# Antibody Fv variants against cytochrome b-c1 complex subunit 6

The binder covers two neighbouring helical stretches of a green-plant cytochrome b-c1 complex subunit 6 and the loop between them. Aromatic side chains and a methionine make much of this surface hydrophobic, with charged residues around the rim. All structures and outcomes here come from prediction, and none from measurement.

Target sequence: MADEEPIDQKKYLEESCKPKCVRPLRAYQACMERIKGDETGHKHCTGQYFDYWSCIDNCVAPKLLDRLK

Starting Fv: VH: EVQLVQSGAEVKKPGASVKVSCKASGYSFSRHDMHWVRQAPGQGLEWIGGIAPFINFAKYRQKFQGRVTMTADTSTSTVYMELSSLRSEDTAVYYCARAIRLTRGSPLPSGLDVWGQGTLVTVSS VL: DVQVTQSPSSLSASVGDRVTITCRSSQSITDENVLSSLSWYLHKPGKAPQLLIYEVSKRASGVPDRFSGSGSGTDFTLTISSLQPEDFATYYCMQHSYMLVTFGQGTKVEIK

The two are predicted to dock like this:
């Protein structure tokens, strides 16, 4: 059942969607730079991480469905 | 299958720099964080730092801040660790190790499931 | 700073013995919004470390079921239910807190 073709196409589409998600990517990277010096392990950027990938997934989903039908 | 292959042993004089490479294969390189860990003779394992290749982000243990640089080359699936101003106490075996969690480049907590074979760096006069 | 302390520093045991190694972290990993985990490693001279247990209690692929991990909060345990000759090694616990990694000082297990 599962094969690499759908995963490869999803990865390709994720790359093509990056230009549409620059703002959340920069917010995620900026957050990571802000917590870079943390030695407690309590600081994190999971919100910004999910914001970025939500943007990517919203762009990818309709394109993937169109190509795999 | 999944492999981390490190560059060969190095002999350096105090004050020099060393750059160790770690070439990954068999998995989606940018989707896993990579860490560097060393063991000096008679000592335990010591974390040096880690890199998230997807976002080109590196974080170092405070002890090494200012002397270490970690970089990733996604086109060759290779991580580098450069340690400068070498001292005799930097003599150690240096390992790269992959974080277990496949998180699209997130540094979420996980174990280190795949290790390189180690690179001996000897710092002597 | 996260500190991780193992006990004991070394031990001697016979084949077939039940061995217990403890690890204490200065940071609780089961409470609140702390994004951290604890893992255990086996290390033999001349070889790369090998992951045994991750996320407190999950065995890594290919690891025998005589190895088990448990614990919560700040106190964690690696148990080897019946020590085998190949289990002679130094064992490390490791706390991973987001991007931060801290190893315990290690426990050397010698087989008598």
């Amino acid at each position: 059942m599962a094969d690499e073709e759908p995963i490869d196409q999803k990865k390709y589409l994720e790359e093509s969607c990056k230009p549409k998600c620059v703002r959340p990517l920069r917010a995620y990277q900026a957050c990571m730079e802000r917590i870079k010096g943390d030695e407690t392990g309590h600081k994190h950027c999971t919100g910004q991480y999910f914001d970025y990938w939500s943007c990517i997934d919203n762009c990818v989903a309709p394109k993937l469905l169109d190509r795999l039908k | 299958e999944v492999q981390l292959v490190q560059s060969g042993a190095e002999v350096k004089k105090p004050g020099a720099s060393v750059k160790v490479s770690c070439k990954a294969s068999g998995y989606s390189f940018s989707r896993h964080d990579m860490h560097w860990v060393r063991q000096a003779p008679g000592q335990g394992l010591e974390w040096i730092g880690g890199i998230a290749p997807f976002i080109n982000f590196a974080k170092y243990r405070q002890k090494f801040q200012g002397r270490v640089t970690m970089t990733a080359d996604t086109s060759t699936s290779t991580v580098y660790m450069e340690l400068s101003s070498l001292r005799s106490e930097d003599t150690a075996v240096y390992y790269c190790a992959r974080a277990i969690r496949l998180t699209r480049g997130s540094p979420l907590p996980s174990g280190l499931d795949v290790w390189g074979q180690g690179t001996l760096v000897t710092v002597s006069s | 700073d996260v500190q991780v302390t193992q006990s004991p520093s070394s031990l001697s045991a016979s084949v077939g013995d039940r061995v217990t190694i403890t690890c204490r972290s200065s940071q609780s990993i089961t409470d609140e919004n702390v994004l951290s985990s604890l893992s255990w490693y086996l290390h033999k001279p001349g070889k790369a470390p090998q992951l045994l247990i991750y996320e407190v209690s999950k065995r890594a692929s290919g690891v025998p079921d005589r190895f088990s991990g448990s614990g919560s909060g700040t106190d964690f345990t690696l148990t080897i239910s019946s020590l085998q000759p190949e289990d002679f090694a130094t064992y490390y616990c490791m706390q991973h807190s987001y991007m931060l990694v801290t190893f315990g000082q290690g426990t050397k297990v010698e087989i008598k």

HC and LC mark the binder's heavy and light chains, each numbered sequentially. Each mutant is built on the running best and compared with it.

## HC Ala52Val and LC Ser97Gly

HC Ala52, in CDR-H2, has no stable contact, while LC Ser97, in CDR-L3, rests against target Gly41. Computationally, the double mutant binds more favorably than the starting design and becomes the running best.

HC Val52 reaches target Tyr28, and LC Gly97 only grazes target Gly41. Elsewhere, HC Arg31 gains packing against target Trp53, and HC Arg104 loses its salt bridge to target Glu14. Valine plausibly fills a small hydrophobic gap, though either substitution could account for the gain.

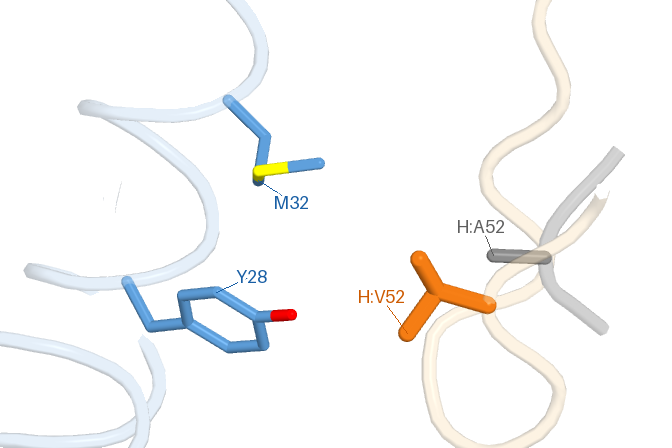
HC Ala52Val beside target Tyr28 and Met32, with the old side chain gray, the new one orange and target residues blue. Throughout, dashed lines are the polar contacts of just the one model drawn; some don't hold up in repeat predictions, and the text doesn't count them.

## HC Phe57Arg and HC Pro107Ile

HC Phe57, in CDR-H2, lies against target Met32 and Lys36; HC Pro107, in CDR-H3, has no persistent partner. With this pair, predicted binding gets much worse, and neither substitution is kept.

No reliable pose emerges. Arginine may be unwelcome beside a methionine and a positive lysine, and losing proline may loosen the loop, but the effects cannot be separated.

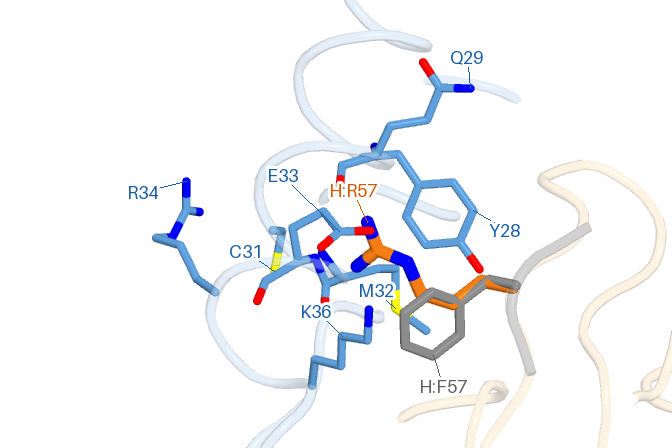
HC Phe57Arg, overlaid on the running best's pose near target Met32, Glu33 and Lys36.

## HC Leu102Trp

HC Leu102, in CDR-H3, contacts target Tyr49. With tryptophan there, the binder is predicted to hold the target about as firmly, so leucine stays.

The indole spans target Thr46, Tyr49 and Phe50. There appears to be room for a large ring, but the wider contact brings no evident benefit.

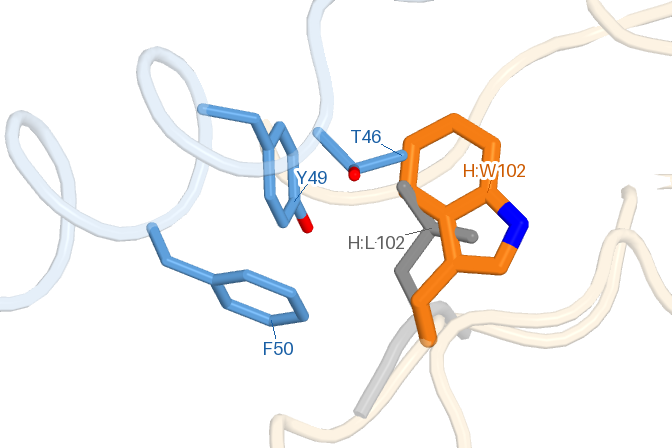
HC Leu102Trp with target Thr46, Tyr49 and Phe50.

## HC Phe57Arg and LC Tyr98Phe

HC Phe57 covers target Met32 and Lys36. LC Tyr98, in CDR-L3, nestles among target Met32, Ile35, Lys43, His44 and Thr46 and shares a backbone hydrogen bond with Gly41. If these substitutions were made, binding would be expected to suffer severely. The running best stands.

The complex cannot be modelled with confidence. HC Phe57Arg now appears in two poor mutants, which casts suspicion on it without clearing the loss of the tyrosine hydroxyl.

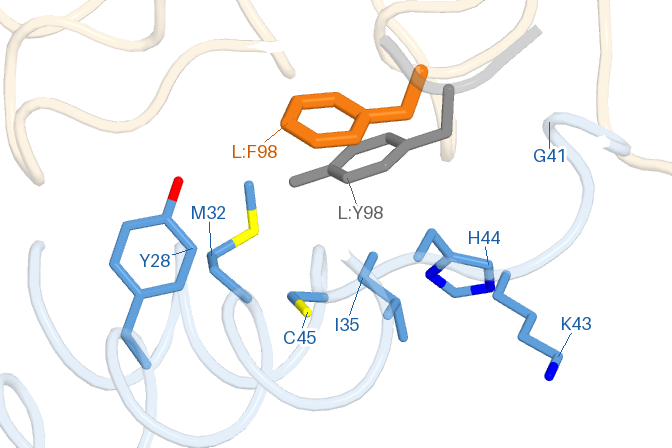
LC Tyr98Phe, overlaid on the running best's pose near target Tyr28, Met32, Ile35 and His44.

## HC Phe57Tyr

This substitution adds a hydroxyl to the ring lying on target Met32 and Lys36. Computationally, the mutant binds more favorably than the running best, and HC Tyr57 is carried forward.

The ring keeps both partners. HC Lys59 gains a hydrogen bond to the backbone of target Lys36, and HC Pro107 meets target Phe50. Tyrosine may suit this partly polar edge, but its hydroxyl shows no bond of its own, so the benefit may be indirect.

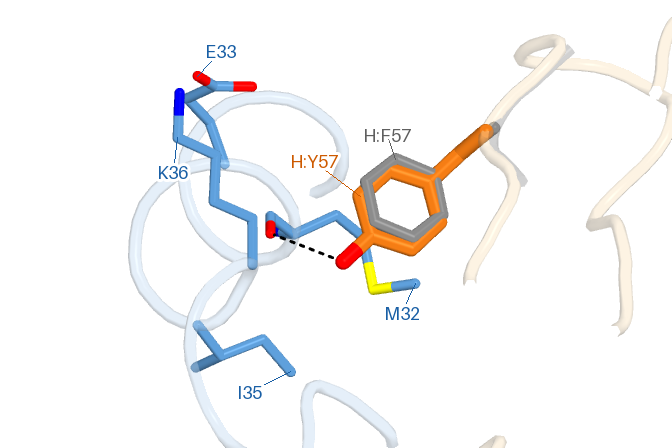
HC Phe57Tyr with target Met32, Glu33, Ile35 and Lys36.

## HC Thr103Ile and LC Gln27Asn

HC Thr103, in CDR-H3, only brushes target Phe50, as LC Gln27, in CDR-L1, does target His42. For this pair, predicted binding stays about where it was, and the running best is unchanged.

Both new side chains remain at the margin, which probably explains the tolerance. HC Leu102 picks up target Thr46 while HC Pro107 lets go of target Phe50.

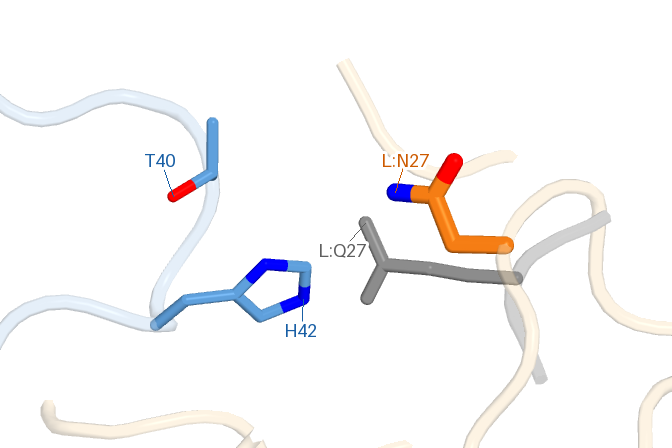
LC Gln27Asn with target Thr40 and His42.

## LC Leu100Val

LC Leu100, in CDR-L3, leans on Glu39 in the target's loop. With valine, the modelled binder holds the target about as firmly, and leucine is retained.

Valine touches target Gly41 instead. Hydrogen bonds from HC Lys59 to target Lys36 and from HC Arg104 to target Ser54 disappear, suggesting that neither is essential.

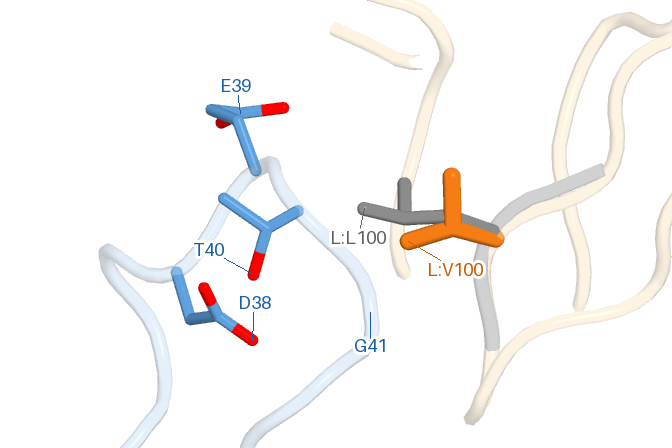
LC Leu100Val with target Asp38, Glu39, Thr40 and Gly41.

## HC Arg31Tyr and LC Leu100His

HC Arg31, in CDR-H1, forms salt bridges with target Glu14 and Asp57, lies against Trp53 and makes a backbone hydrogen bond to Tyr49, although it sits near the target's positive Lys10. LC Leu100 contacts target Glu39. If both were replaced, binding would be badly compromised according to the prediction, so neither change is kept.

HC Tyr31 hydrogen-bonds to target Lys10 and Glu14 and preserves the Trp53 and Tyr49 contacts, but cannot form salt bridges. LC His100 finds no lasting partner, and LC Tyr98 loses its bond to target Gly41. Lost charge pairing and a looser grip on the loop may both contribute.

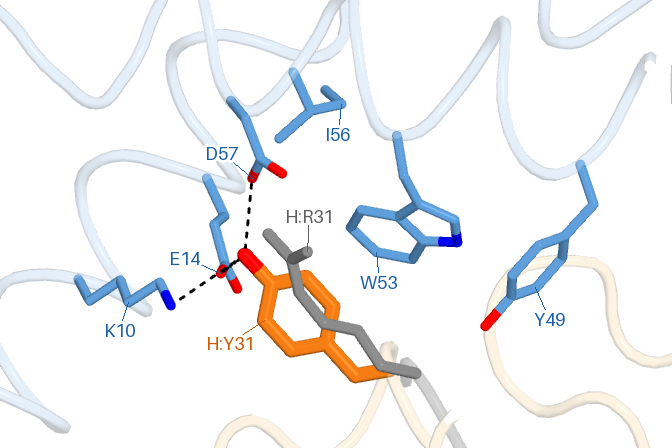
HC Arg31Tyr with target Lys10, Glu14, Trp53 and Asp57.

## HC Ala99Glu

HC Ala99 sits at the base of CDR-H3 and makes no regular contact with the target. Computationally, the glutamate mutant binds far less favorably than the running best and is set aside.

There is no trustworthy pose, so contacts cannot explain the result. A larger, charged side chain may disturb the packing that supports the loop.

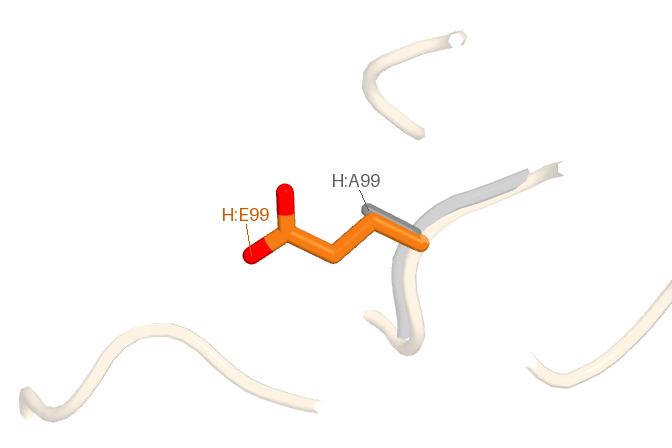
HC Ala99Glu, overlaid on the running best's pose, with no target residue close enough to draw.

## LC Val34Asn and LC Gly97Leu

LC Val34, in CDR-L1, rests on target His42, and LC Gly97 skims target Gly41. When it comes to this pair, predicted binding gets much worse, and the running best stands.

LC Asn34 loses touch with the target, LC Leu97 presses against target Gly41 and His42, and the pose shifts. LC Leu35 and LC Tyr98 part from target His44 and Thr46, respectively. Leucine's bulk may push the binder off the loop, although this mutant does not isolate it.

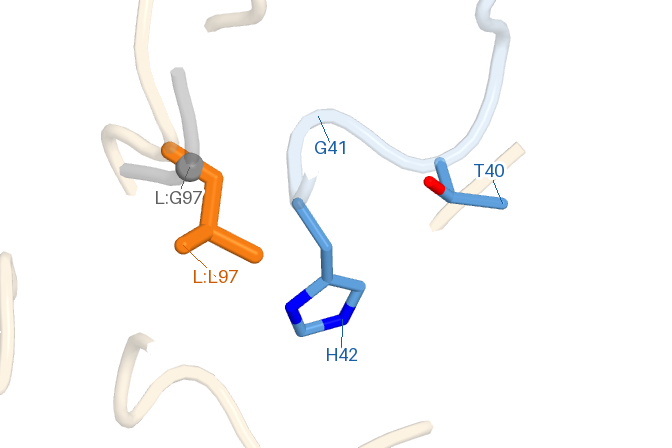
LC Gly97Leu with target Thr40, Gly41 and His42.

## HC Val52Leu and HC Thr103Phe

HC Val52 sits against target Tyr28, while HC Thr103 just reaches target Phe50. With both enlarged, the binder is predicted to hold the target less firmly, and neither change is kept.

HC Leu52 contacts target Met32 in place of Tyr28. HC Phe103 remains peripheral, and HC Pro107 loses target Phe50. Leucine may fit the space beside target Tyr28 less well than valine, though a cost from phenylalanine is also possible.

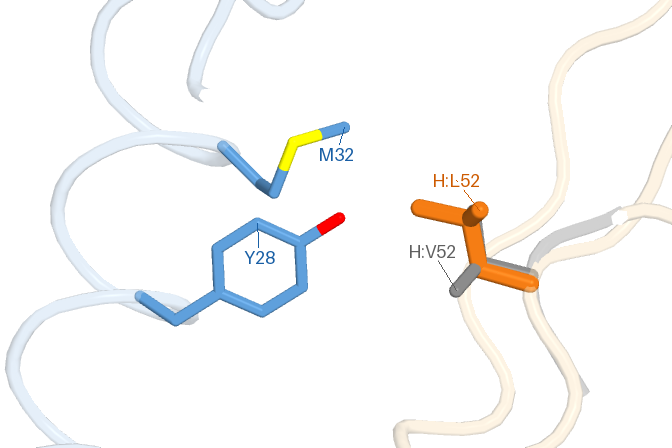
HC Val52Leu with target Tyr28 and Met32.

## HC Ile55Asn and LC Tyr98Gln

HC Ile55, in CDR-H2, covers target Tyr28, Gln29 and Met32. LC Tyr98 contacts target Met32, Ile35, His44 and Thr46 and bonds to the Gly41 backbone. If both became amides, binding would be expected to weaken sharply. The running best is retained.

No dependable pose is found. Both substitutions remove hydrophobic surface around target Met32, a likely cause, but their shares are unknown.

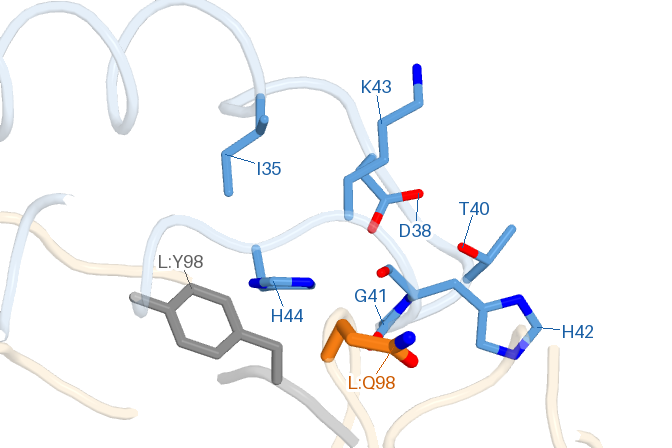
LC Tyr98Gln, overlaid on the running best's pose near target Ile35, Gly41 and His44.

## HC Arg104Ser

In the running best, HC Arg104 of CDR-H3 lies along target Phe50 and hydrogen-bonds to target Ser54. Computationally, the serine mutant binds far less favorably, so arginine stays.

The binder's placement becomes uncertain. Because the Ser54 bond disappears harmlessly with LC Leu100Val, arginine's long contact with the aromatic ring, or its influence on loop shape, probably matters more.

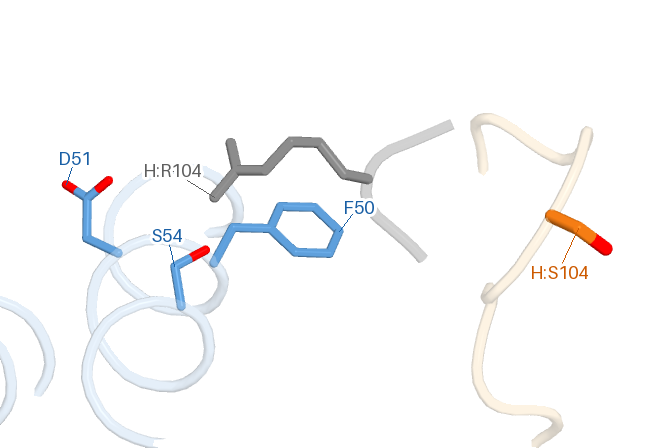
HC Arg104Ser, overlaid on the running best's pose near target Phe50, Asp51 and Ser54.

## HC Tyr57Phe and LC Ile29Leu

HC Tyr57 lies on target Met32 and Lys36; LC Ile29, in CDR-L1, has no consistent contact. For this mutant, predicted binding stays about level, and the running best is unchanged.

HC Phe57 touches target Met32, Glu33 and Lys36, while LC Leu29 remains unengaged. HC Lys59 loses its bond to target Lys36. The contacts do not explain why undoing an earlier gain costs so little: the hydroxyl's advantage may be modest, or LC Leu29 may compensate.

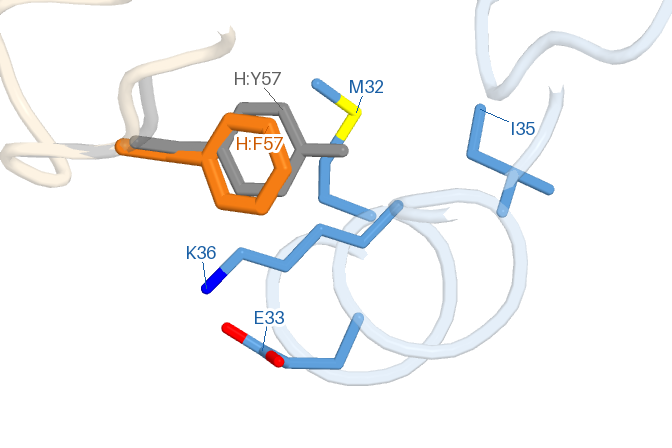
HC Tyr57Phe with target Met32, Glu33, Ile35 and Lys36.

## HC Leu102Pro and LC Val34Asn

HC Leu102 now rests on target Phe50, and LC Val34 on target His42. With these substitutions, the binder is predicted to hold the target more firmly, and both are carried forward.

HC Pro102 meets target Thr46, Tyr49 and Phe50, while LC Asn34 has no stable partner. HC Pro107 gains a backbone hydrogen bond to target Thr46, and LC Tyr98 bonds to target Tyr28. The bonds to target Lys36 and Ser54 are lost, as is LC Leu35's contact with target His44.

Tryptophan at HC 102 reaches the same residues without benefit, so proline may help by shaping the loop, though neither substitution is tested alone. LC Asn34 is evidently tolerated here, which points toward LC Leu97 as the trouble in their earlier pairing.

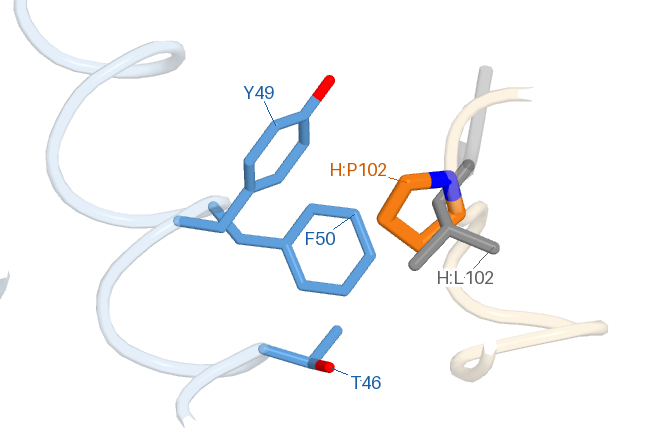
HC Leu102Pro with target Thr46, Tyr49 and Phe50.

## The resulting design

The overall best carries HC Ala52Val, HC Phe57Tyr, HC Leu102Pro, LC Val34Asn and LC Ser97Gly. Its predicted binding is far better than the starting design's, and its interface is modelled with moderate confidence.

Final Fv: VH: EVQLVQSGAEVKKPGASVKVSCKASGYSFSRHDMHWVRQAPGQGLEWIGGIVPFINYAKYRQKFQGRVTMTADTSTSTVYMELSSLRSEDTAVYYCARAIRPTRGSPLPSGLDVWGQGTLVTVSS VL: DVQVTQSPSSLSASVGDRVTITCRSSQSITDENNLSSLSWYLHKPGKAPQLLIYEVSKRASGVPDRFSGSGSGTDFTLTISSLQPEDFATYYCMQHGYMLVTFGQGTKVEIK

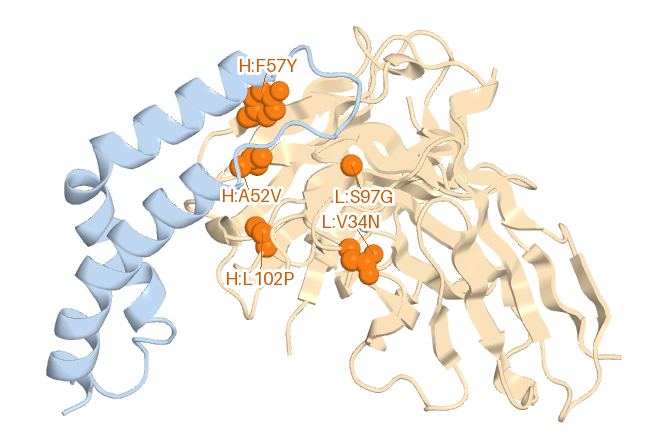
The whole final complex, with the target pale blue, the binder pale orange and side chains that differ from the start as orange spheres.

## What this target wants from a binder

The predictions favor hydrophobic cover around target Tyr28 and Met32: a compact valine at HC 52, isoleucine at HC 55, an aromatic ring at HC 57 (with tyrosine perhaps ahead) and tyrosine at LC 98. HC Phe54 extends this cover to target Tyr52 and Trp53 but is never varied.

They also favor HC Arg31 facing target Glu14 and Asp57, HC Arg104 along target Phe50, and HC Pro102 against target Thr46, Tyr49 and Phe50. Beside the target's loop, glycine at LC 97 and leucine or valine at LC 100 fit well, while peripheral HC 103 and LC 27 tolerate modest changes.

The clearest things to avoid, each tested alone, are glutamate at HC 99 and serine at HC 104. With the uncertainty of paired substitutions, the predictions also disfavor arginine at HC 57, amides over target Met32, loss of charge at HC 31, and extra bulk at LC 97 or beyond valine at HC 52.